Mutational analysis of a minibinder against a DUF2513 protein

The target was a DUF2513 domain-containing protein from Eubacteriales.

Target sequence: MENNSLKNNELISGISILAVLKYAYTMEISKCLLIEPLLSYTRVLQVLKRTNSNIKSIENLIIKESIVFANFSSRYQDKLLLSVNSIILFEKLGLIKINDGKVQFTGEKFNFSNPTLGGKAKDRIAAAKRLADILMKGDASELYLSLRVEI

Starting minibinder sequence: DEERRRRREFRRRIDKYKAKLEFLVKELAKLKKDKDLSEEEKEQSRRVLKLQFEAILELLDINIEDIDKFDPDEAKELKKFKKAMKEKAQ

Modelled complex:
């Protein structure tokens, strides 16, 4: 895998996390670790970015895309290091901060409308509000149970 | 019968959280003793391990509240375990 691909993946994942935090402001680390694996599925991303989506909960999303979610725990594990490194990178950039098990939006300027952002980043930004709403419902343990994540 | 299944699944989940926390503590200890990595590489690796540790610790903590409702003695043991893991991860 090319180094530019790996760095681009961390940037895309970090933008996803930042965009969700723009709406949630504060989120447990455990919930933040769900963002990349969820949005890495094209079908999930498309469902969440639509402005008139009726998805209101993680359970709704799982039912709608049940085939995709059959192997979510494997996807979570595959994306875990990418998610962690993206959080660390964006903390170093001053865009988020980590306190007491939570990740917090700092309010430092980031131009989500920058036209040089690629289509992947723009899709992730478009999905962020719906995903934030879904993740803010319920506690992290219930989310992990519903998604059948195996630690 | 359905309640017994729920309790077995819940117990299995807790055992996995405990095992993962113990693994992460061991990895943190190995990192402190590493002779080959630079101090910058060690700090980066430490942060990777600590973020994972904190995520799992939070998941365990949420479940301790649930366990306390039906097995207070187990909840007490898990709180002691949590405290011990936090001390070892410092």
């Amino acid at each position: 895998m090319e180094n530019n691909s790996l760095k681009n993946n961390e940037l895309i994942s970090g933008i996803s996390i930042l965009a969700v935090l723009k709406y949630a402001y504060t989120m447990e680390i455990s919930k933040c670790l769900l963002i990349e694996p969820l949005l890495s599925y094209t079908r999930v991303l498309q469902v969440l970015k639509r402005t008139n989506s009726n998805i209101k909960s993680i359970e709704n999303l799982i039912i709608k895309e049940s085939i995709v979610f059959a192997n979510f725990s494997s996807r979570y594990q595959d994306k875990l290091l990418l998610s962690v490194n993206s959080i660390i990178l964006f903390e170093k950039l001053g865009l988020i901060k980590i306190n007491d098990g939570k990740v917090q939006f700092t309010g430092e300027k980031f131009n989500f409308s920058n036209p040089t952002l690629g289509g992947k980043a723009k899709d992730r930004i478009a999905a962020a509000k719906r995903l934030a709403d879904i993740l803010m419902k319920g506690d992290a343990s219930e989310l992990y149970l519903s998604l059948r994540v195996e630690i | 019968d359905e309640e017994r299944r729920r309790r077995r699944e819940f117990r299995r989940r807790i055992d996995k959280y405990k095992a993962k926390l113990e693994f992460l503590v061991k990895e943190l200890a190995k990192l402190k003793k590493d002779k080959d990595l630079s101090e910058e590489e060690k700090e980066q690796s430490r942060r990777v391990l600590k973020l994972q540790f904190e995520a799992i610790l939070e998941l365990l903590d949420i479940n301790i509240e649930d366990i306390d409702k039906f097995d207070p003695d187990e909840a007490k043991e898990l709180k002691k375990f949590k405290k011990a893991m936090k001390e070892k991860a410092q």

All structures and outcomes described here were computed rather than measured, and real binding may differ from these predictions.

The first candidate, E58→N, was predicted to bind more tightly than the starting design and became the current lead. In the binder's second helix, E58 had hydrogen-bonded to target S30 but lay against the similarly charged target E28. Asparagine kept both contacts without the charge, which probably relieved a repulsion. Binder R13 and L59 also gained contacts with target L145 and I151, respectively.

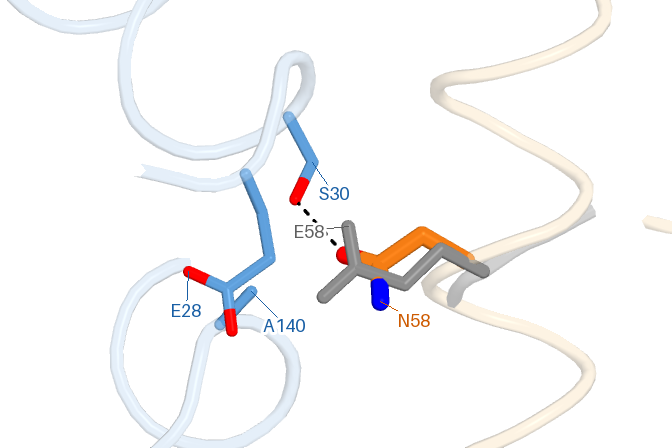
E58→N near target E28, S30 and A140, with the old side chain in gray, the new one in orange and target residues in blue. Dashes in these pictures mark polar contacts in a single prediction; the text goes by what most predictions agree on, which may be fewer bonds.

L51→I + I62→H, both in the second helix, ranked higher than the current lead and replaced it. I51 lost leucine's contact with target I29 but stayed on the hydrophobic patch of V84, I87, I88 and I98. H62 remained against target D139 and S141, left A140 and formed a hydrogen bond to E28, which isoleucine could not offer. Binder N58 also gained hydrogen bonds to the backbone of target I29 and S30. These polar interactions may explain the improvement, although neither mutation was tested alone.

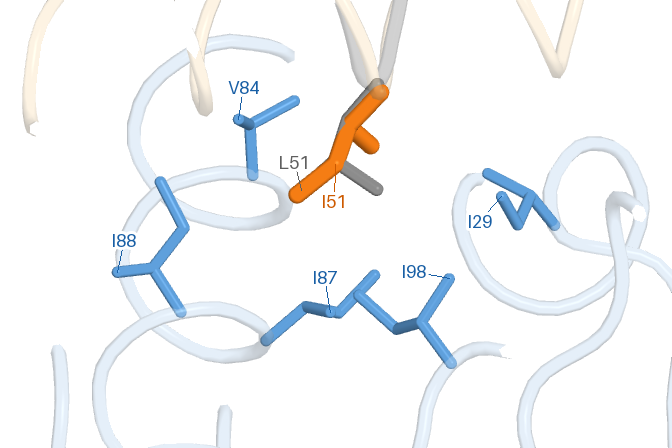
L51→I among target I29, V84, I87, I88 and I98.

The pair R5→K + A55→G ranked about level with the current lead and was not kept. Position 5, in the first helix, had no persistent target contact with either side chain. In the second helix, A55 had rested against target S30, whereas glycine only grazed I29 and S30, suggesting that the methyl group contributed little.

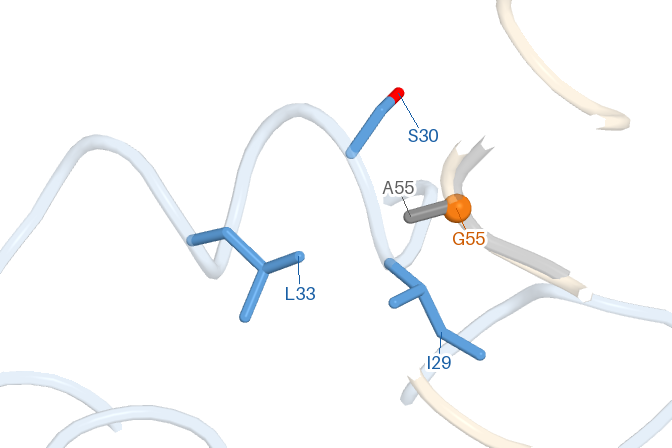
A55→G beside target I29, S30 and L33.

E2→A, near the binder's N-terminus, was predicted to be neutral, and the current lead stood. Neither residue engaged the target steadily, so the lost charge had no evident role at the interface.

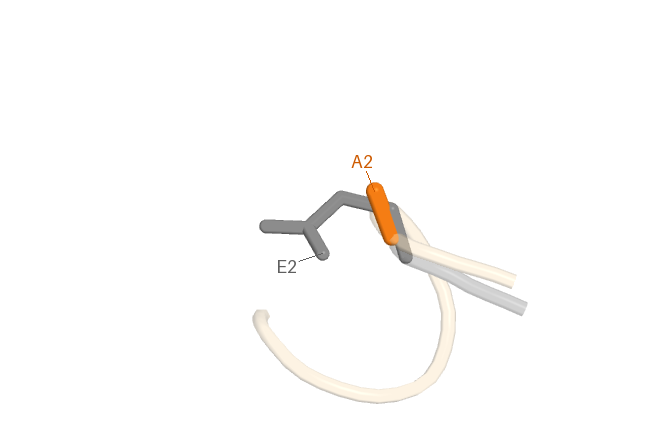
E2→A, with no target residue near enough to be drawn.

In the second helix, R47→L + V48→A was predicted to be tolerated but was not adopted. Leucine preserved the arginine's contact with target I88 while giving up its salt bridge to E91. Alanine scarcely reached target V84 and I88, against which valine had rested. The contacts did not explain why these losses cost so little.

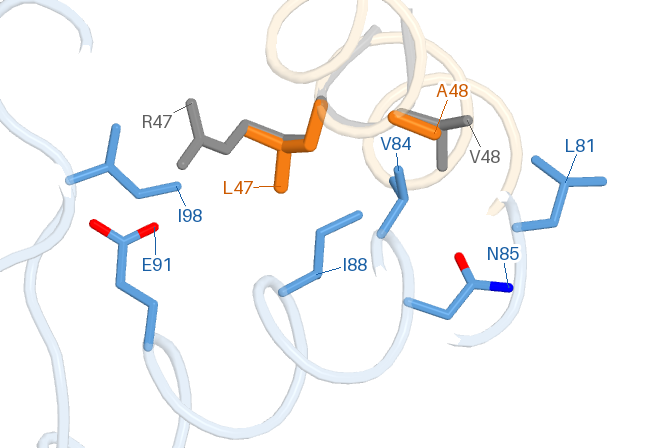
R47→L + V48→A facing target L81, V84, N85, I88, E91 and I98.

Tested alone, R47→L left the ranking essentially unchanged and was set aside. Again the contact with target I88 survived and the salt bridge to E91 did not. Surface salt bridges compete with water and often yield little net energy, as may have happened here.

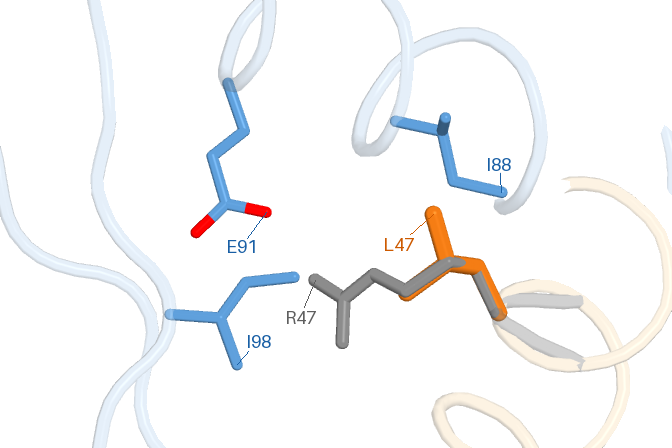
R47→L near target I88, E91 and I98.

The next candidate carried D34→N in a binder loop and ranked alongside the current lead without displacing it. Neither the acid nor its neutral amide made lasting contact with the target.

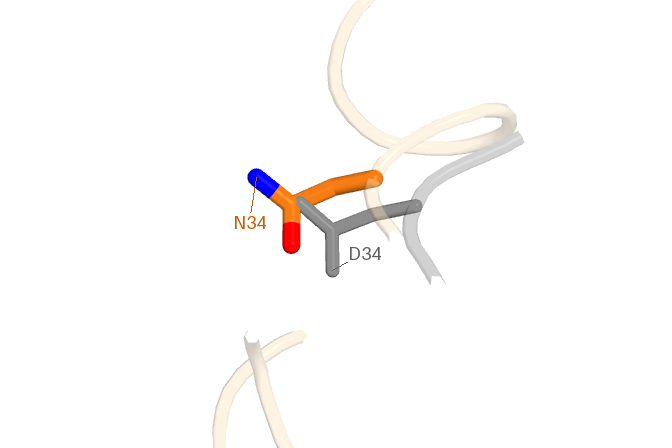
D34→N, with no target residue within drawing range.

V48→L was predicted to be tolerated, with no advantage to carry forward. The longer side chain kept target V84 and reached L81, but it left I88, as did binder Q44. One hydrophobic contact appeared to have been traded for another of similar value.

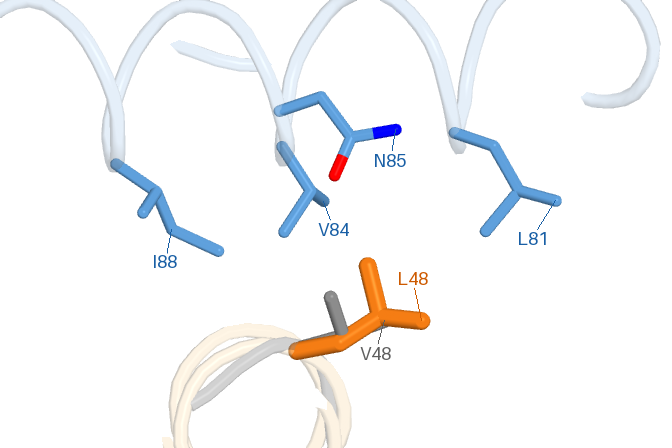
V48→L beside target L81, V84, N85 and I88.

Combining A55→G + N63→E in the second helix was predicted neither to stabilize nor to destabilize the complex, so the current lead remained. Glycine again only brushed target I29 and S30, and position 63 was marginal to target S141 with either residue. Binder D66 came near the like charge of target D139, and binder Q44 lost target I88, without an evident net penalty.

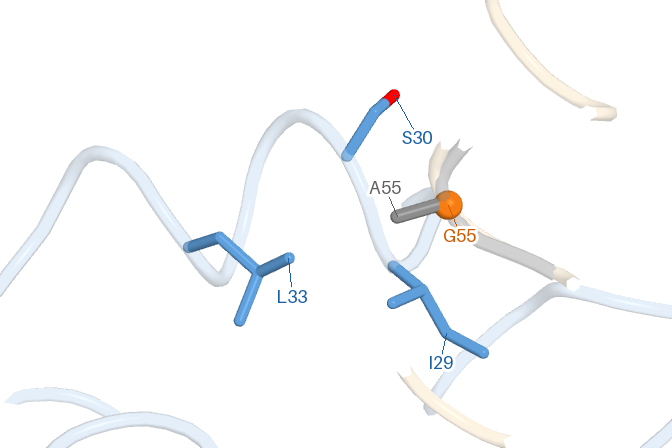
A55→G with target I29, S30 and L33.

R12→A, in the first helix, ranked about the same as the current lead and was not retained. Truncation removed a salt bridge to target E150 and left no steady contact. Binder K16 also paired with E150, which may have made the arginine redundant.

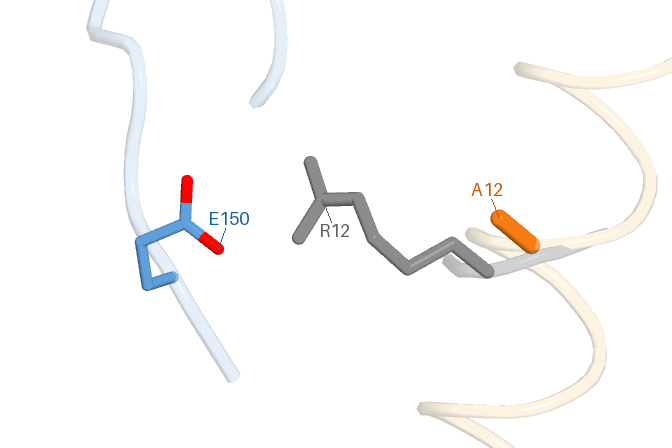
R12→A near target E150.

With R12→E + Y17→H, both in the first helix, predicted binding was little altered, and neither mutation was kept. The charge reversal abolished the salt bridge to target E150, while histidine maintained tyrosine's contact with I151, suggesting that a smaller ring sufficed. Elsewhere, binder A55 gained target I29, and binder Q44 lost both its contact with target I88 and its hydrogen bond to K92.

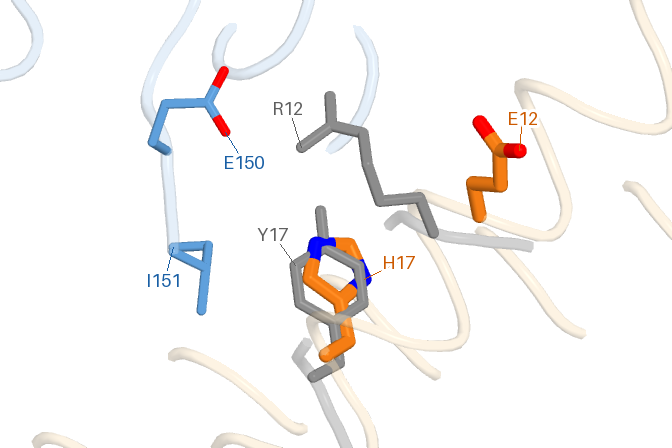
R12→E + Y17→H near target E150 and I151.

K16→E + N58→L was predicted to bind more weakly than the current lead and was discarded. In the first helix, glutamate removed the lysine's salt bridge to target E150. At position 58, leucine lay against target E28 and G101 but could not reproduce asparagine's hydrogen bonds to S30 and to the backbone of I29, S30 and G101. Either loss could have contributed, and this candidate alone could not separate them.

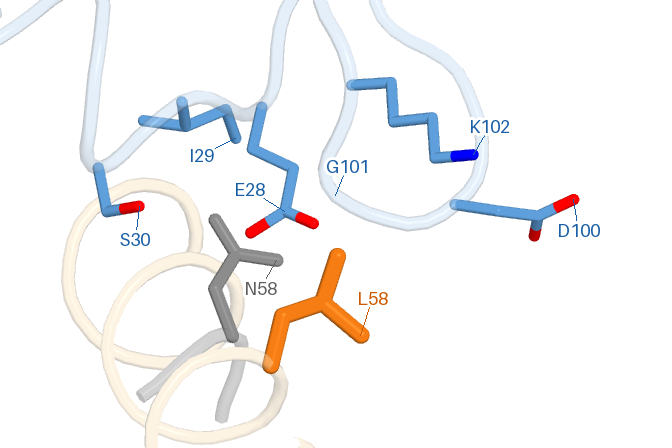
N58→L among target E28, I29, S30, D100, G101 and K102.

R47→Q made no appreciable difference to the ranking, and arginine stayed. Like leucine, glutamine retained the contact with target I88 without a salt bridge to E91, strengthening the inference that the charge was dispensable.

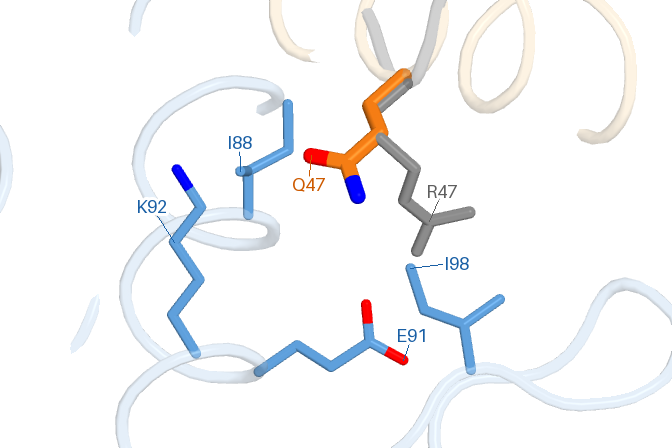
R47→Q beside target I88, E91, K92 and I98.

The adjacent mutations A55→S + I56→P were predicted to be severely damaging and were rejected. A55 had contacted target S30 and I56 had contacted target I151, but the candidate could not be placed reliably on the target, so its contacts were unknown. Proline lacks the backbone amide hydrogen needed within a helix and plausibly disrupted the second helix, which carried most of the interface. A contribution from serine could not be excluded.

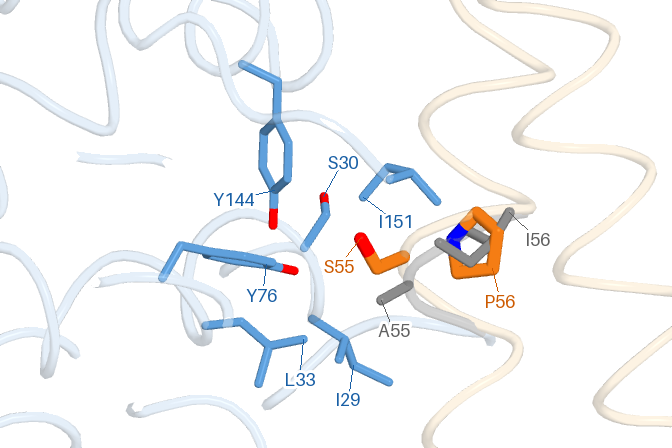
A55→S + I56→P superimposed on the current lead's pose, with target I29, S30, L33, Y76, Y144 and I151.

K16→I + L59→R ranked on a par with the current lead and was not taken further. I16 exchanged the salt bridge to target E150 for contact with I151. In the second helix, R59 lost target A140 but kept S30, Y144 and I151, and added hydrogen bonds to the backbone of V149, E150 and I151. Arginine's aliphatic stem may have stood in for leucine, although opposing effects of the two mutations could also have cancelled.

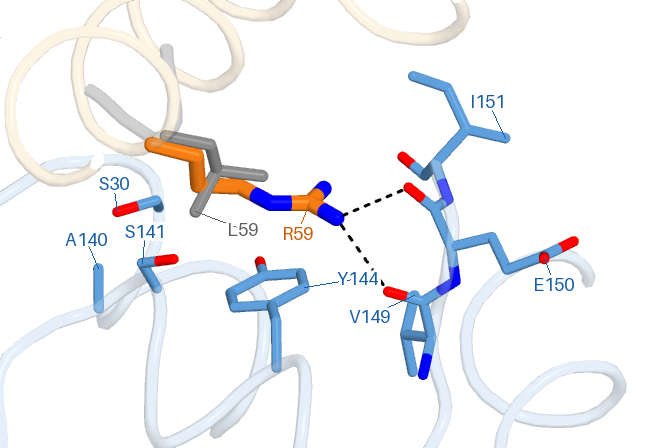
L59→R among target S30, A140, S141, Y144, V149, E150 and I151.

On its own, N58→L was predicted to destabilize the complex, so asparagine was retained. The hydrogen bonds from position 58 to target I29, S30 and G101 again disappeared, and binder L59 lost target I151. New contacts from binder I51 and A55 to target I29, and a hydrogen bond from binder E54 to the backbone of target G101, did not compensate. Leucine was thus sufficient to lower the ranking without K16→E, probably because it could not satisfy the polar groups at this site.

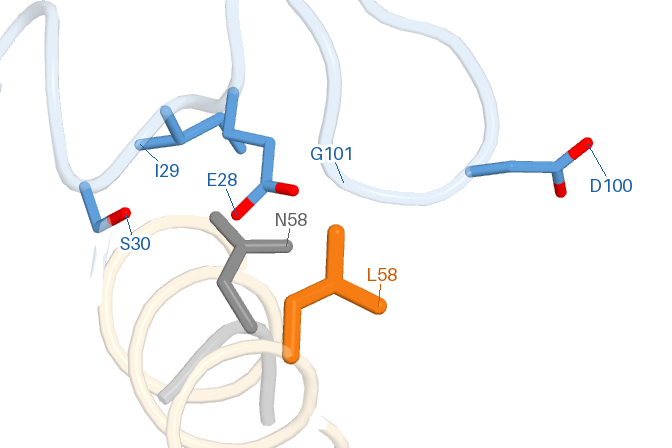
N58→L beside target E28, I29, S30, D100 and G101.

E54→T, in the second helix, was predicted to be tolerated and left the current lead in place. Threonine kept glutamate's contact with target I29 and added G101, suggesting that neither the charge nor the extra contact mattered much.

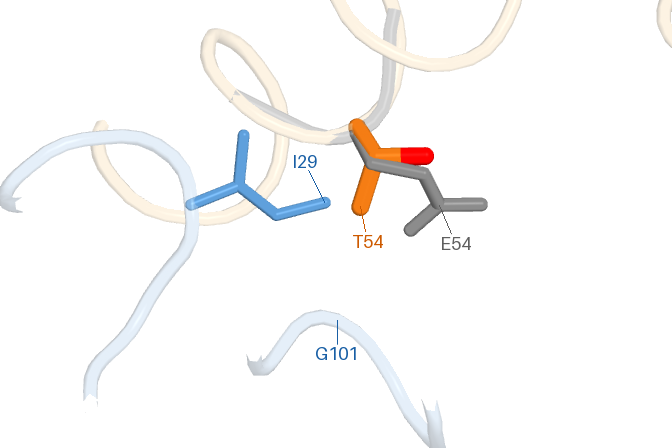
E54→T near target I29 and G101.

The best design overall carried L51→I + E58→N + I62→H. It ranked higher than the starting design, and its interface was predicted with confidence.

Final sequence: DEERRRRREFRRRIDKYKAKLEFLVKELAKLKKDKDLSEEEKEQSRRVLKIQFEAILNLLDHNIEDIDKFDPDEAKELKKFKKAMKEKAQ

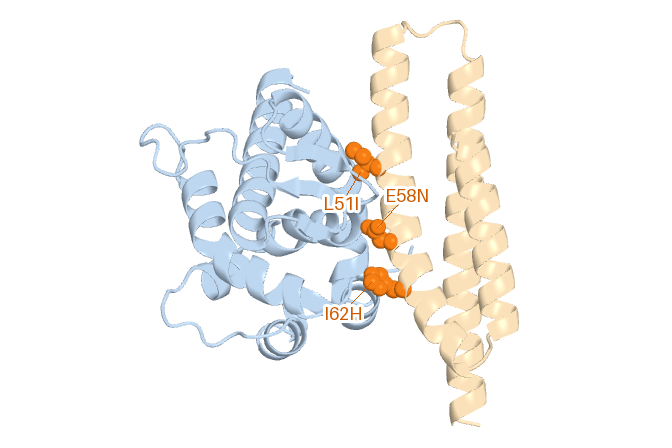
The final complex, with the target in pale blue, the binder in pale orange and side chains that differ from the start as orange spheres.

Taken together, the predictions favored an intact second helix presenting both polar and hydrophobic side chains. The clearest preference was at binder position 58, for a neutral amide able to hydrogen-bond with target S30 and the nearby backbone without repelling E28. Isoleucine at 51, on the target patch of V84, I87, I88 and I98, and histidine at 62, bonded to target E28, were favored as a pair. Binder I56 and L59 supplied nonpolar surface around target I151, although arginine at 59 was accommodated alongside K16→I. Positions 47, 48 and 54 were permissive, and individual salt bridges to target E91 or E150 appeared optional. The predictions argued against an acidic or purely hydrophobic residue at 58 and, most strongly, against serine at 55 combined with proline at 56, probably because proline breaks the helix.